Researcher: The site on this target mixes two demands. Exposed lysines call for acidic partners, while phenylalanine, methionine and leucine side chains between them want greasy cover, and there is an acidic spot too. How does one small protein satisfy all of that? The target is a DUF669 domain-containing protein from Bacillaceae, and the binder is an 89-residue minibinder.
Target sequence: MNLKEAAAEILDQGFDPKKDAVGGDFEELPDGLYDMILTDVKWQGPNEKGTEWLSFEFEVLNEGYENRKYFGNIFFSNEKMMQLNLKRAMKSAAVLDVELDIDDFDDEEVLVEKIKEGVGNQCMVELKTNKKGTFQNWEAKEDEGFEVDDDGMPF
Starting binder, the first template: SLLFSLYNIQMLAKIDDDTILLEIVNNDGDWVFGEVTKVDGKWHLHISDSDGEELDAVLENVESREDVVDKAEDIMLARMAKKLEEERQ

In silico complex, binder last:
Amino acid sequence: MNLKEAAAEILDQGFDPKKDAVGGDFEELPDGLYDMILTDVKWQGPNEKGTEWLSFEFEVLNEGYENRKYFGNIFFSNEKMMQLNLKRAMKSAAVLDVELDIDDFDDEEVLVEKIKEGVGNQCMVELKTNKKGTFQNWEAKEDEGFEVDDDGMPF
Amino acid sequence: SLLFSLYNIQMLAKIDDDTILLEIVNNDGDWVFGEVTKVDGKWHLHISDSDGEELDAVLENVESREDVVDKAEDIMLARMAKKLEEERQ
Repeated sequence: MNLKEAAAEILDQGFDPKKDAVGGDFEELPDGLYDMILTDVKWQGPNEKGTEWLSFEFEVLNEGYENRKYFGNIFFSNEKMMQLNLKRAMKSAAVLDVELDIDDFDDEEVLVEKIKEGVGNQCMVELKTNKKGTFQNWEAKEDEGFEVDDDGMPF
Repeated sequence: SLLFSLYNIQMLAKIDDDTILLEIVNNDGDWVFGEVTKVDGKWHLHISDSDGEELDAVLENVESREDVVDKAEDIMLARMAKKLEEERQ
């Protein structure tokens, strides 16, 4: 492998070392409210500790961050958090136009397949960093403005 | 993929005026859970984690609900760090 050739390839792809993340898809987005589209949903785990989570894969639509991926995770291994985490999952699905009911929770594969009906749908996602700056929380939200007719929409 | 994520950390606050639930989860799925409850004018933190360890503390010198969350986070992050260090031994 030639270092000069590899470096030229990176720069030809438009890499900006002052702005761009080294890994791209895994650098945290700044706090804020984003337009995102759901591209996939997966159930992850259990890991060695028995932890399982629902992962919403989003793609960011905002100018300056186009094509950035964001993974919104909801964890289901702690019984005391179960009610809150289920509410988060149901709300996230609902803002993506998927109404979950009791039968959708028969098992994780049924749940994932139901939520995947929302793939291609858009929502807002709010990102908020805690006071210490050690982690960033996410929340899916319905669009706050009126649903504006695009130039191509019939209404 | 999750291969390049350093942390998936989740903190959820609130249940009611006297109860706050908090959780930290890392990319390997290790977790630290904190339940903060106000009893007799004092805030008590109960921590449990994915290894089954438990810890209780009383949060002192708190002036606001923000202080409660901040101090609980300190203790929970320290617990996560100790947990990860013990796994390396």

Modeller: By matching each patch with the right side chain, and the mutants can be judged on that. Everything here, structures and binding effects alike, is computed; none of it has been measured. In the starting model, binder Asp30 and Asp51 pair with target Lys49, Glu35 with Lys80, and Asp70 and Asp74 with Lys132. Binder Phe33 covers target Lys80 and Met81, and Ile9 covers Phe135.

Researcher: Would you expect F4Y/E23K/K83G to help this binder engage the target? The positions are in helix 1, strand 2 and helix 2.

Modeller: No, the model expects it to hinder engagement. In the template, Glu23 hydrogen-bonds to target Asn78 and packs against Met81, Lys83 sits near the like-charged Lys49, and Phe4 has no steady contact. The mutant's pose is too uncertain to read. Reversing the charge at 23 on a lysine-rich surface may hurt, but the three mutations can't be separated. The template stays.

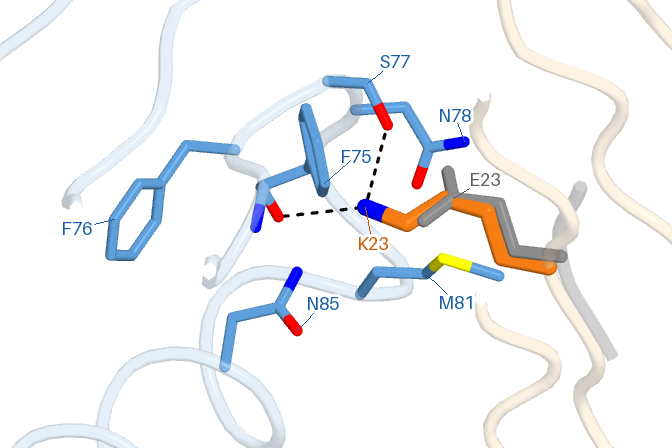
Close-up of E23K, with the old side chain in gray, the new one in orange and target residues, including Ser77, Asn78 and Met81, in blue. Here and below, any dashes link polar atoms that lie close in one sampled model; the description keeps to bonds found in a majority of the models.

Researcher: Good or bad for binding: L21M/G29Q, on neighbouring strands 2 and 3?

Modeller: Neither good nor bad, by prediction. Leu21 packs on target Met81 and Leu84; Met21 moves to Lys80. Gln29 keeps the backbone hydrogen bond that Gly29 makes to Thr51, and its side chain adds contact with Thr51 and Trp53. Perhaps the gain at one position offsets the loss at the other. The template is unchanged.

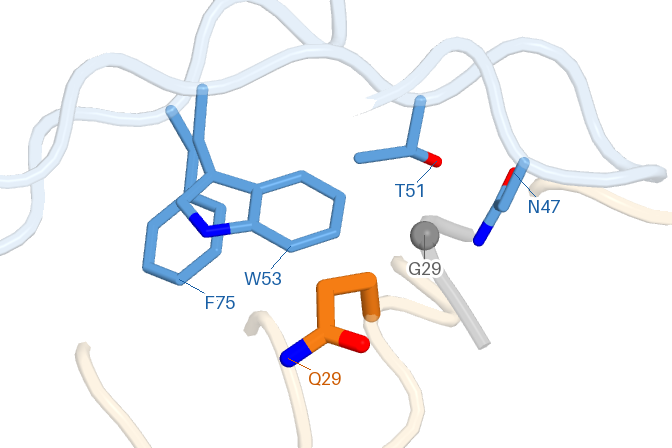
Close-up of G29Q beside target Asn47, Thr51, Trp53 and Phe75.

Researcher: Is binding to the target preserved in the W31T variant, in strand 3?

Modeller: Yes, essentially preserved in the model. That is surprising, because Trp31 packs on target Thr51 and Asn78, while Thr31 only grazes Thr51 and Ser77. The Asp51 salt bridge with Lys49 disappears as well. The contacts don't explain why so little changes. Trp31 stays in the template.

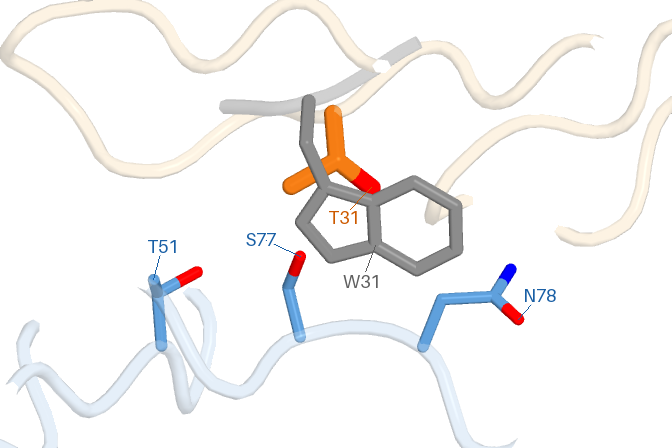
Close-up of W31T beside target Thr51, Ser77 and Asn78.

Researcher: Would you expect N8Q, in helix 1, to help this binder engage the target?

Modeller: Yes, it is predicted to help, and Gln8 enters the template. The local contacts don't show why: Asn8 packs on target Phe75, whereas Gln8 makes only slight contact with Phe135 and Gln136. Elsewhere, binder Glu66 gains a salt bridge with Lys131, which may contribute.

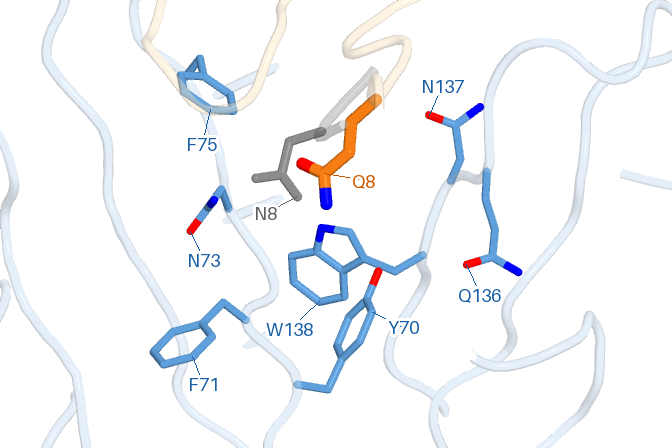
Close-up of N8Q, with the old binder laid onto the new pose, near target Phe75, Gln136 and Trp138.

Researcher: Good or bad for binding: Q8N/L12W/F33N? That returns position 8 to its starting residue and changes strands 1 and 3.

Modeller: Bad, by prediction. Phe33 packs on target Asn78, Lys80 and Met81; Asn33 keeps only a hydrogen bond to Asn78. Trp12 finds new packing on Gly152, Met153 and Pro154, and Gln10 gains a hydrogen bond to Asn130. Those gains don't rescue the mutant, possibly because a small polar side chain covers Met81 poorly. The template stays as it is.

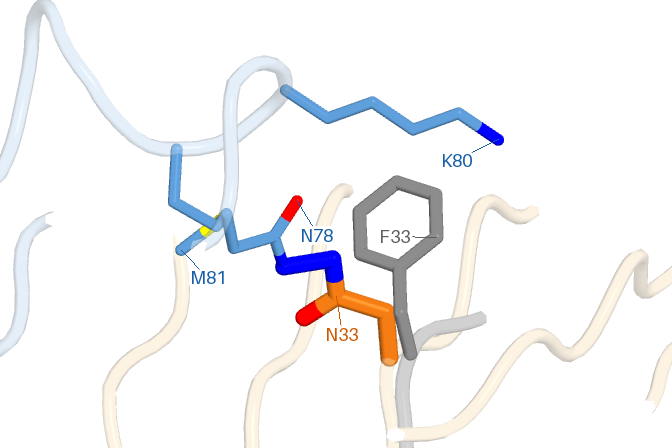
Close-up of F33N beside target Asn78, Lys80 and Met81.

Researcher: Is binding to the target preserved in the A13S/D74N/E87K variant, with one change in strand 1 and two in helix 2?

Modeller: No, it's predicted to be greatly reduced. In the template, Asp74 pairs with target Lys132 and Glu87 with Lys49, while Ala13 just touches Leu84. The mutant has no reliable pose, so its contacts are unknown. A likely factor is charge: Asn74 is neutral, and Lys87 would put a positive charge where Lys49 had an acidic partner. None of the three is kept.

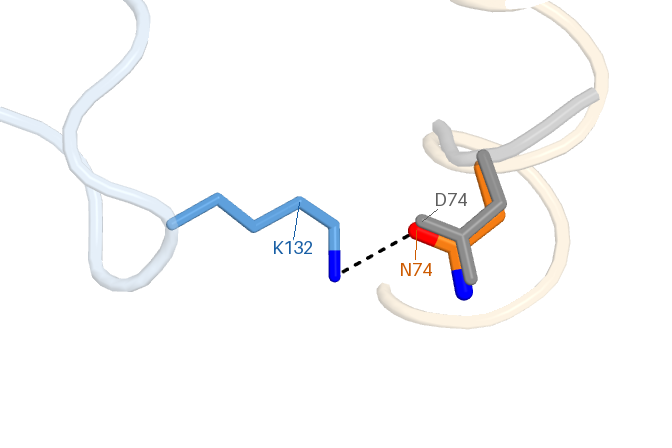
Close-up of D74N beside target Lys132.

Researcher: Would you expect F4L/S5H/M11F to help this binder engage the target? Two are in helix 1, one in strand 1.

Modeller: No, it is expected to hinder engagement. Ser5 hydrogen-bonds to target Glu28, but His5 only brushes it. Met11 packs on Met81 and Leu84, but Phe11 only grazes Asn137. Position 4 has no steady contact either way. The bulkier, stiffer Phe11 may fit less well, though the loss at Ser5 could matter too. The template is kept.

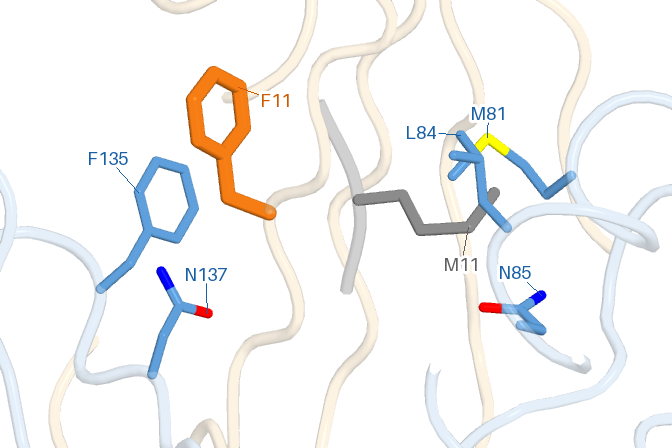
Close-up of M11F near target Met81, Leu84, Phe135 and Asn137.

Researcher: Good or bad for binding: I24M/D74N/E87D, in strand 2 and helix 2?

Modeller: Very bad, by prediction. Ile24 packs on target Phe135, Asp74 pairs with Lys132 and Glu87 with Lys49. Again the mutant's pose can't be trusted. D74N is shared with the earlier A13S/D74N/E87K mutant, which also fell sharply, so losing that negative charge is a suspect, though never tested alone. The template doesn't change.

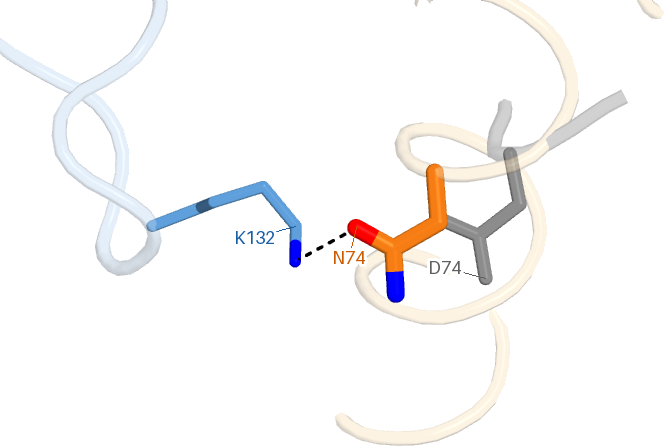
Close-up of D74N, here from the mutant with I24M and E87D, beside target Lys132.

Researcher: Is binding to the target preserved in the E23M/L77T variant, in strand 2 and helix 2?

Modeller: No, it's predicted to be reduced. Met23 still packs on target Met81, and now Asn78, but loses Glu23's hydrogen bond to Ser77. Leu77 packs on Thr134 and Phe135; Thr77 keeps only Phe135. The binder also shifts, breaking the salt bridges from Glu66 to Lys131 and Asp70 to Lys132. Those lost charge pairs may explain the drop, but not which mutation causes it. Neither is carried forward.

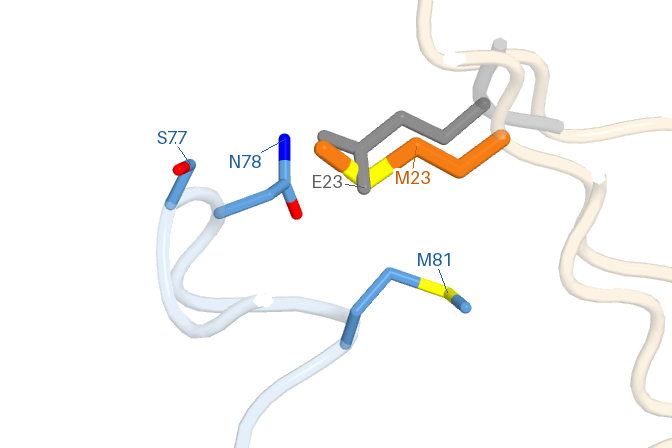
Close-up of E23M beside target Ser77, Asn78 and Met81.

Researcher: Would you expect L6F/L12M/I24R to help this binder engage the target? These fall in helix 1 and strands 1 and 2.

Modeller: No, the prediction is that it hinders engagement. Yet the contacts hardly move: Arg24 still packs on target Phe135 as Ile24 does, position 6 has no steady contact before or after, and Leu12's slight touch on Leu84 is lost. They don't account for the result. The template stands.

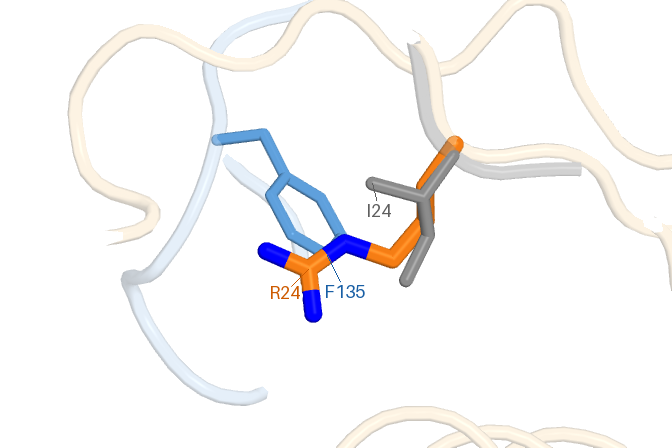
Close-up of I24R beside target Phe135.

Researcher: Good or bad for binding: Y7R/I9S/N26D, in helix 1, the loop after it and strand 2?

Modeller: Good, by prediction, and all three join the template. Tyr7 barely meets target Gln136. Arg7 forms a salt bridge with Glu28, hydrogen-bonds to Thr129 and the Gly133 backbone, and packs on Thr134. Ser9 packs on Phe135, which Ile9 only touched, and residue 26 grazes Phe75 in both. Arg7's positive charge opposite Glu28 is a plausible reason, though the mutations came together.

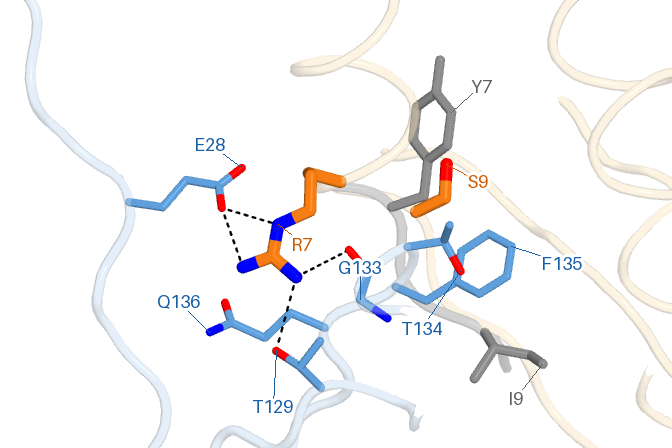
Close-up of Y7R and I9S, with the old binder laid onto the new pose, near target Glu28, Thr129, Gly133 and Phe135.

Researcher: Is binding to the target preserved in the R7V/Q8M/L77W variant, with two changes in helix 1 and one in helix 2?

Modeller: No, it's predicted to be reduced. Val7 has no steady contact, so Arg7's salt bridge and hydrogen bonds all go. Met8 just touches target Phe135. Trp77 keeps Leu77's packing on Thr134 and Phe135 and adds a hydrogen bond to Thr134, but the pose shifts and Ile24 leaves Phe135. Losing the charge at 7 probably matters, since valine can't pair with Glu28. The template keeps Arg7, Gln8 and Leu77.

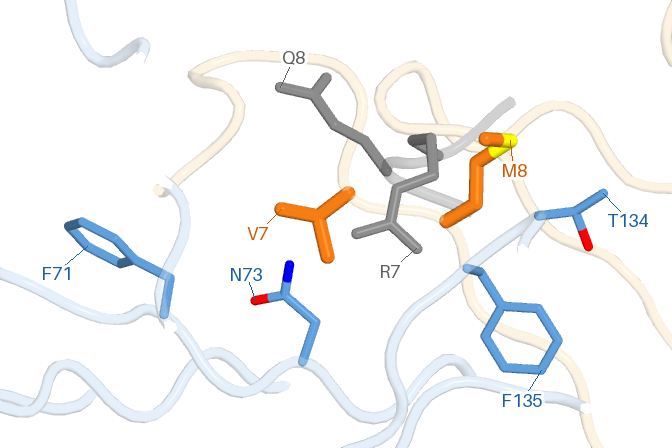
Close-up of R7V and Q8M, with the old binder laid onto the new pose, near target Phe71, Asn73, Thr134 and Phe135.

Researcher: Would you expect D28K/F33N to help this binder engage the target? One is in a loop, the other in strand 3.

Modeller: No, it is expected to hinder engagement severely. Lys28 keeps the backbone hydrogen bond to target Asn47. Asn33 swaps Phe33's packing on Asn78, Lys80 and Met81 for a hydrogen bond to Ser77, and Trp31 loses its packing on Asn78. The lost aromatic cover is a reasonable suspect, as F33N also featured in an earlier weakened mutant, but D28K may contribute. The template stays put.

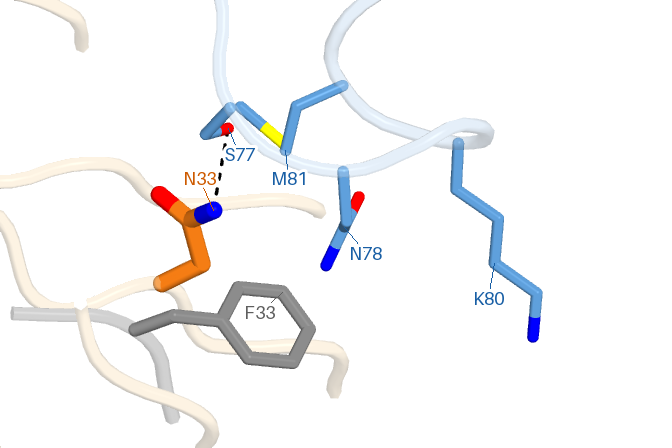
Close-up of F33N, here from the mutant with D28K, beside target Ser77, Asn78, Lys80 and Met81.

Researcher: Good or bad for binding: R7Q/D51E/E87Q, in helix 1, a loop and helix 2?

Modeller: Very bad, by prediction. Gln7 gives up Arg7's contacts with target Glu28, Thr129, Gly133 and Thr134 and only skims Tyr70 and Phe71. Gln87 loses Glu87's salt bridge with Lys49, while Glu51 preserves Asp51's. Two charged partners become neutral at once, which probably accounts for much of the fall. None is adopted.

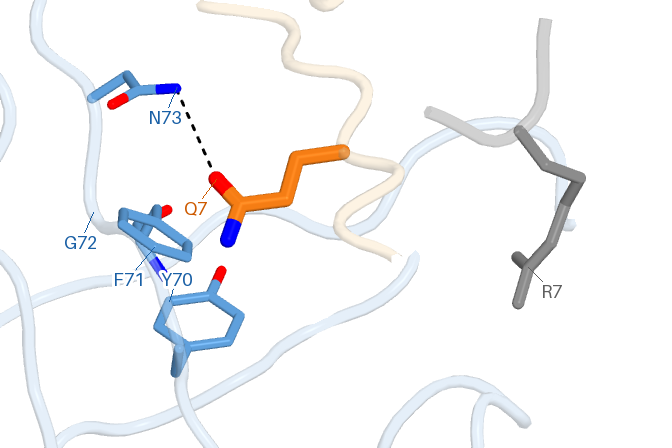
Close-up of R7Q, with the old binder laid onto the new pose, near target Tyr70, Phe71, Gly72 and Asn73.

Researcher: Is binding to the target preserved in the V25I/L77T variant, in strand 2 and helix 2?

Modeller: Preserved and improved, by prediction, so both mutations enter the template. Ile25 packs on target Phe75 as Val25 does, and its larger greasy side chain may suit that ring. Thr77 keeps Phe135 but drops Thr134. L77T also appeared beside E23M in a weakened mutant, so its effect seems to depend on its company.

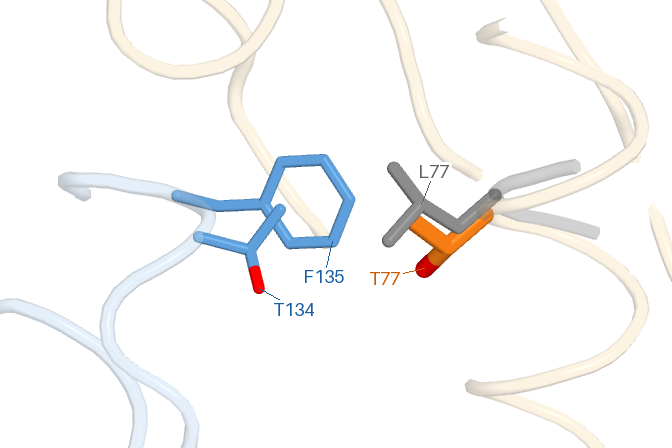
Close-up of L77T beside target Thr134 and Phe135.

Researcher: Would you expect F4R/A13V/T19E to help this binder engage the target? They sit in helix 1 and strands 1 and 2.

Modeller: Yes, it is predicted to help, and all three are carried forward. Phe4 only grazes target Phe26, whereas Arg4 packs on Glu28 and forms a salt bridge with it. Val13 and Glu19 make no steady contact. Arg7 loses its hydrogen bond to the Gly133 backbone, but Leu12 now packs on Met81. Opposite charges at Arg4 and Glu28 are the likeliest reason.

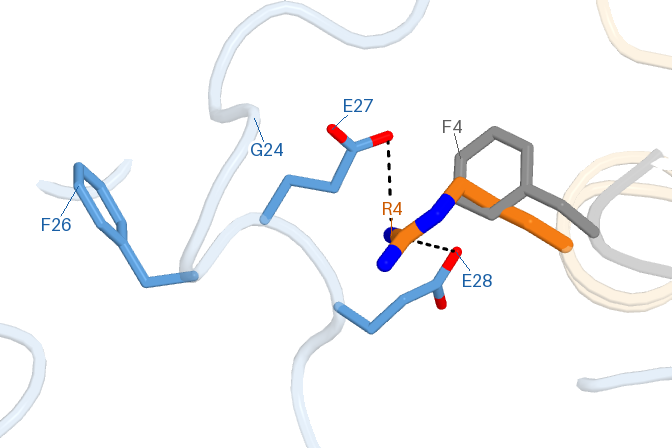
Close-up of F4R near target Gly24, Phe26, Glu27 and Glu28.

Researcher: Good or bad for binding: L21V, in strand 2?

Modeller: Neither good nor bad, by prediction. Leu21 packs on target Lys80 and Met81; the smaller Val21 keeps only Met81. Meanwhile Lys14 gains a hydrogen bond to the Lys80 backbone and Glu19 a salt bridge with Lys80, which may make up the difference. Leu21 stays.

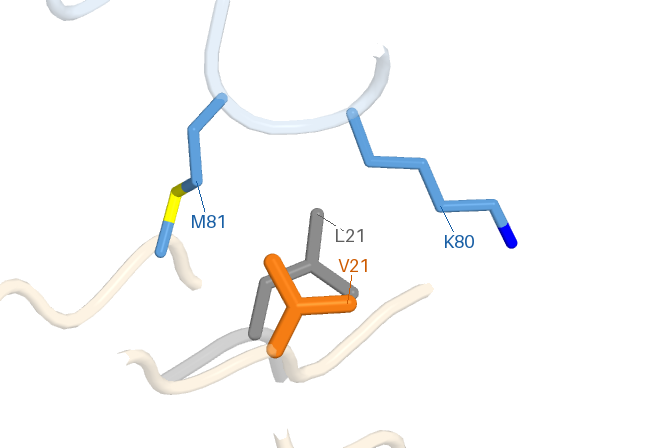
Close-up of L21V beside target Lys80 and Met81.

Researcher: So which design comes out on top?

Modeller: The template carrying F4R, Y7R, N8Q, I9S, A13V, T19E, V25I, N26D and L77T. It is predicted to bind far better than the starting design, and its modelled interface is confident.
Final binder: SLLRSLRQSQMLVKIDDDEILLEIIDNDGDWVFGEVTKVDGKWHLHISDSDGEELDAVLENVESREDVVDKAEDIMTARMAKKLEEERQ

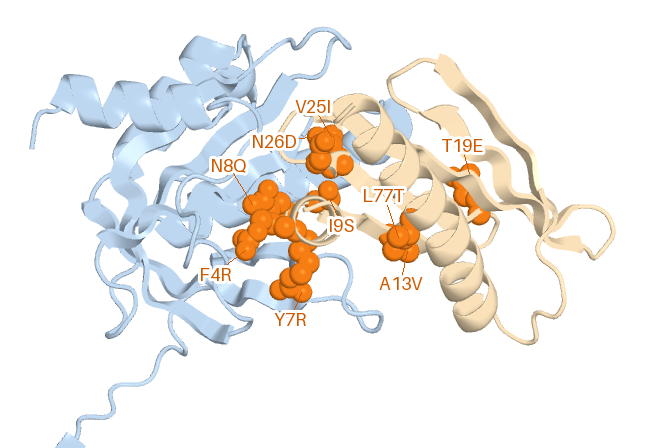
The whole final complex, with the target in pale blue, the binder in pale orange and the side chains that differ from the start as orange spheres.

Researcher: What does this target want from a binder?

Modeller: The predictions favor charge matching around a greasy core. At binder positions 4 and 7, arginine suits the area around target Glu28; every mutant that took Arg7 away was predicted to be worse, though always alongside other changes. Acids belong opposite the lysines: Asp30 and Asp51 for Lys49, Glu35 for Lys80, Glu66 for Lys131, and Asp70 and Asp74 for Lys132. Avoid neutralizing Asp74 or altering Glu87, with the caution that neither was tested alone.

For the core, keep Phe33 over Lys80 and Met81, a branched greasy residue at 25 against Phe75, and Ile24 on Phe135. Met11 is better left alone than swapped for phenylalanine. Glu23 looks worth keeping, as both of its replacements came in weakened mutants. Position 21 tolerates leucine, valine or probably methionine, and Trp31 appears replaceable. Position 77 accepts threonine in the final setting, but its benefit isn't isolated. Only N8Q, W31T and L21V were judged alone, so the other lessons are leads to test one mutation at a time.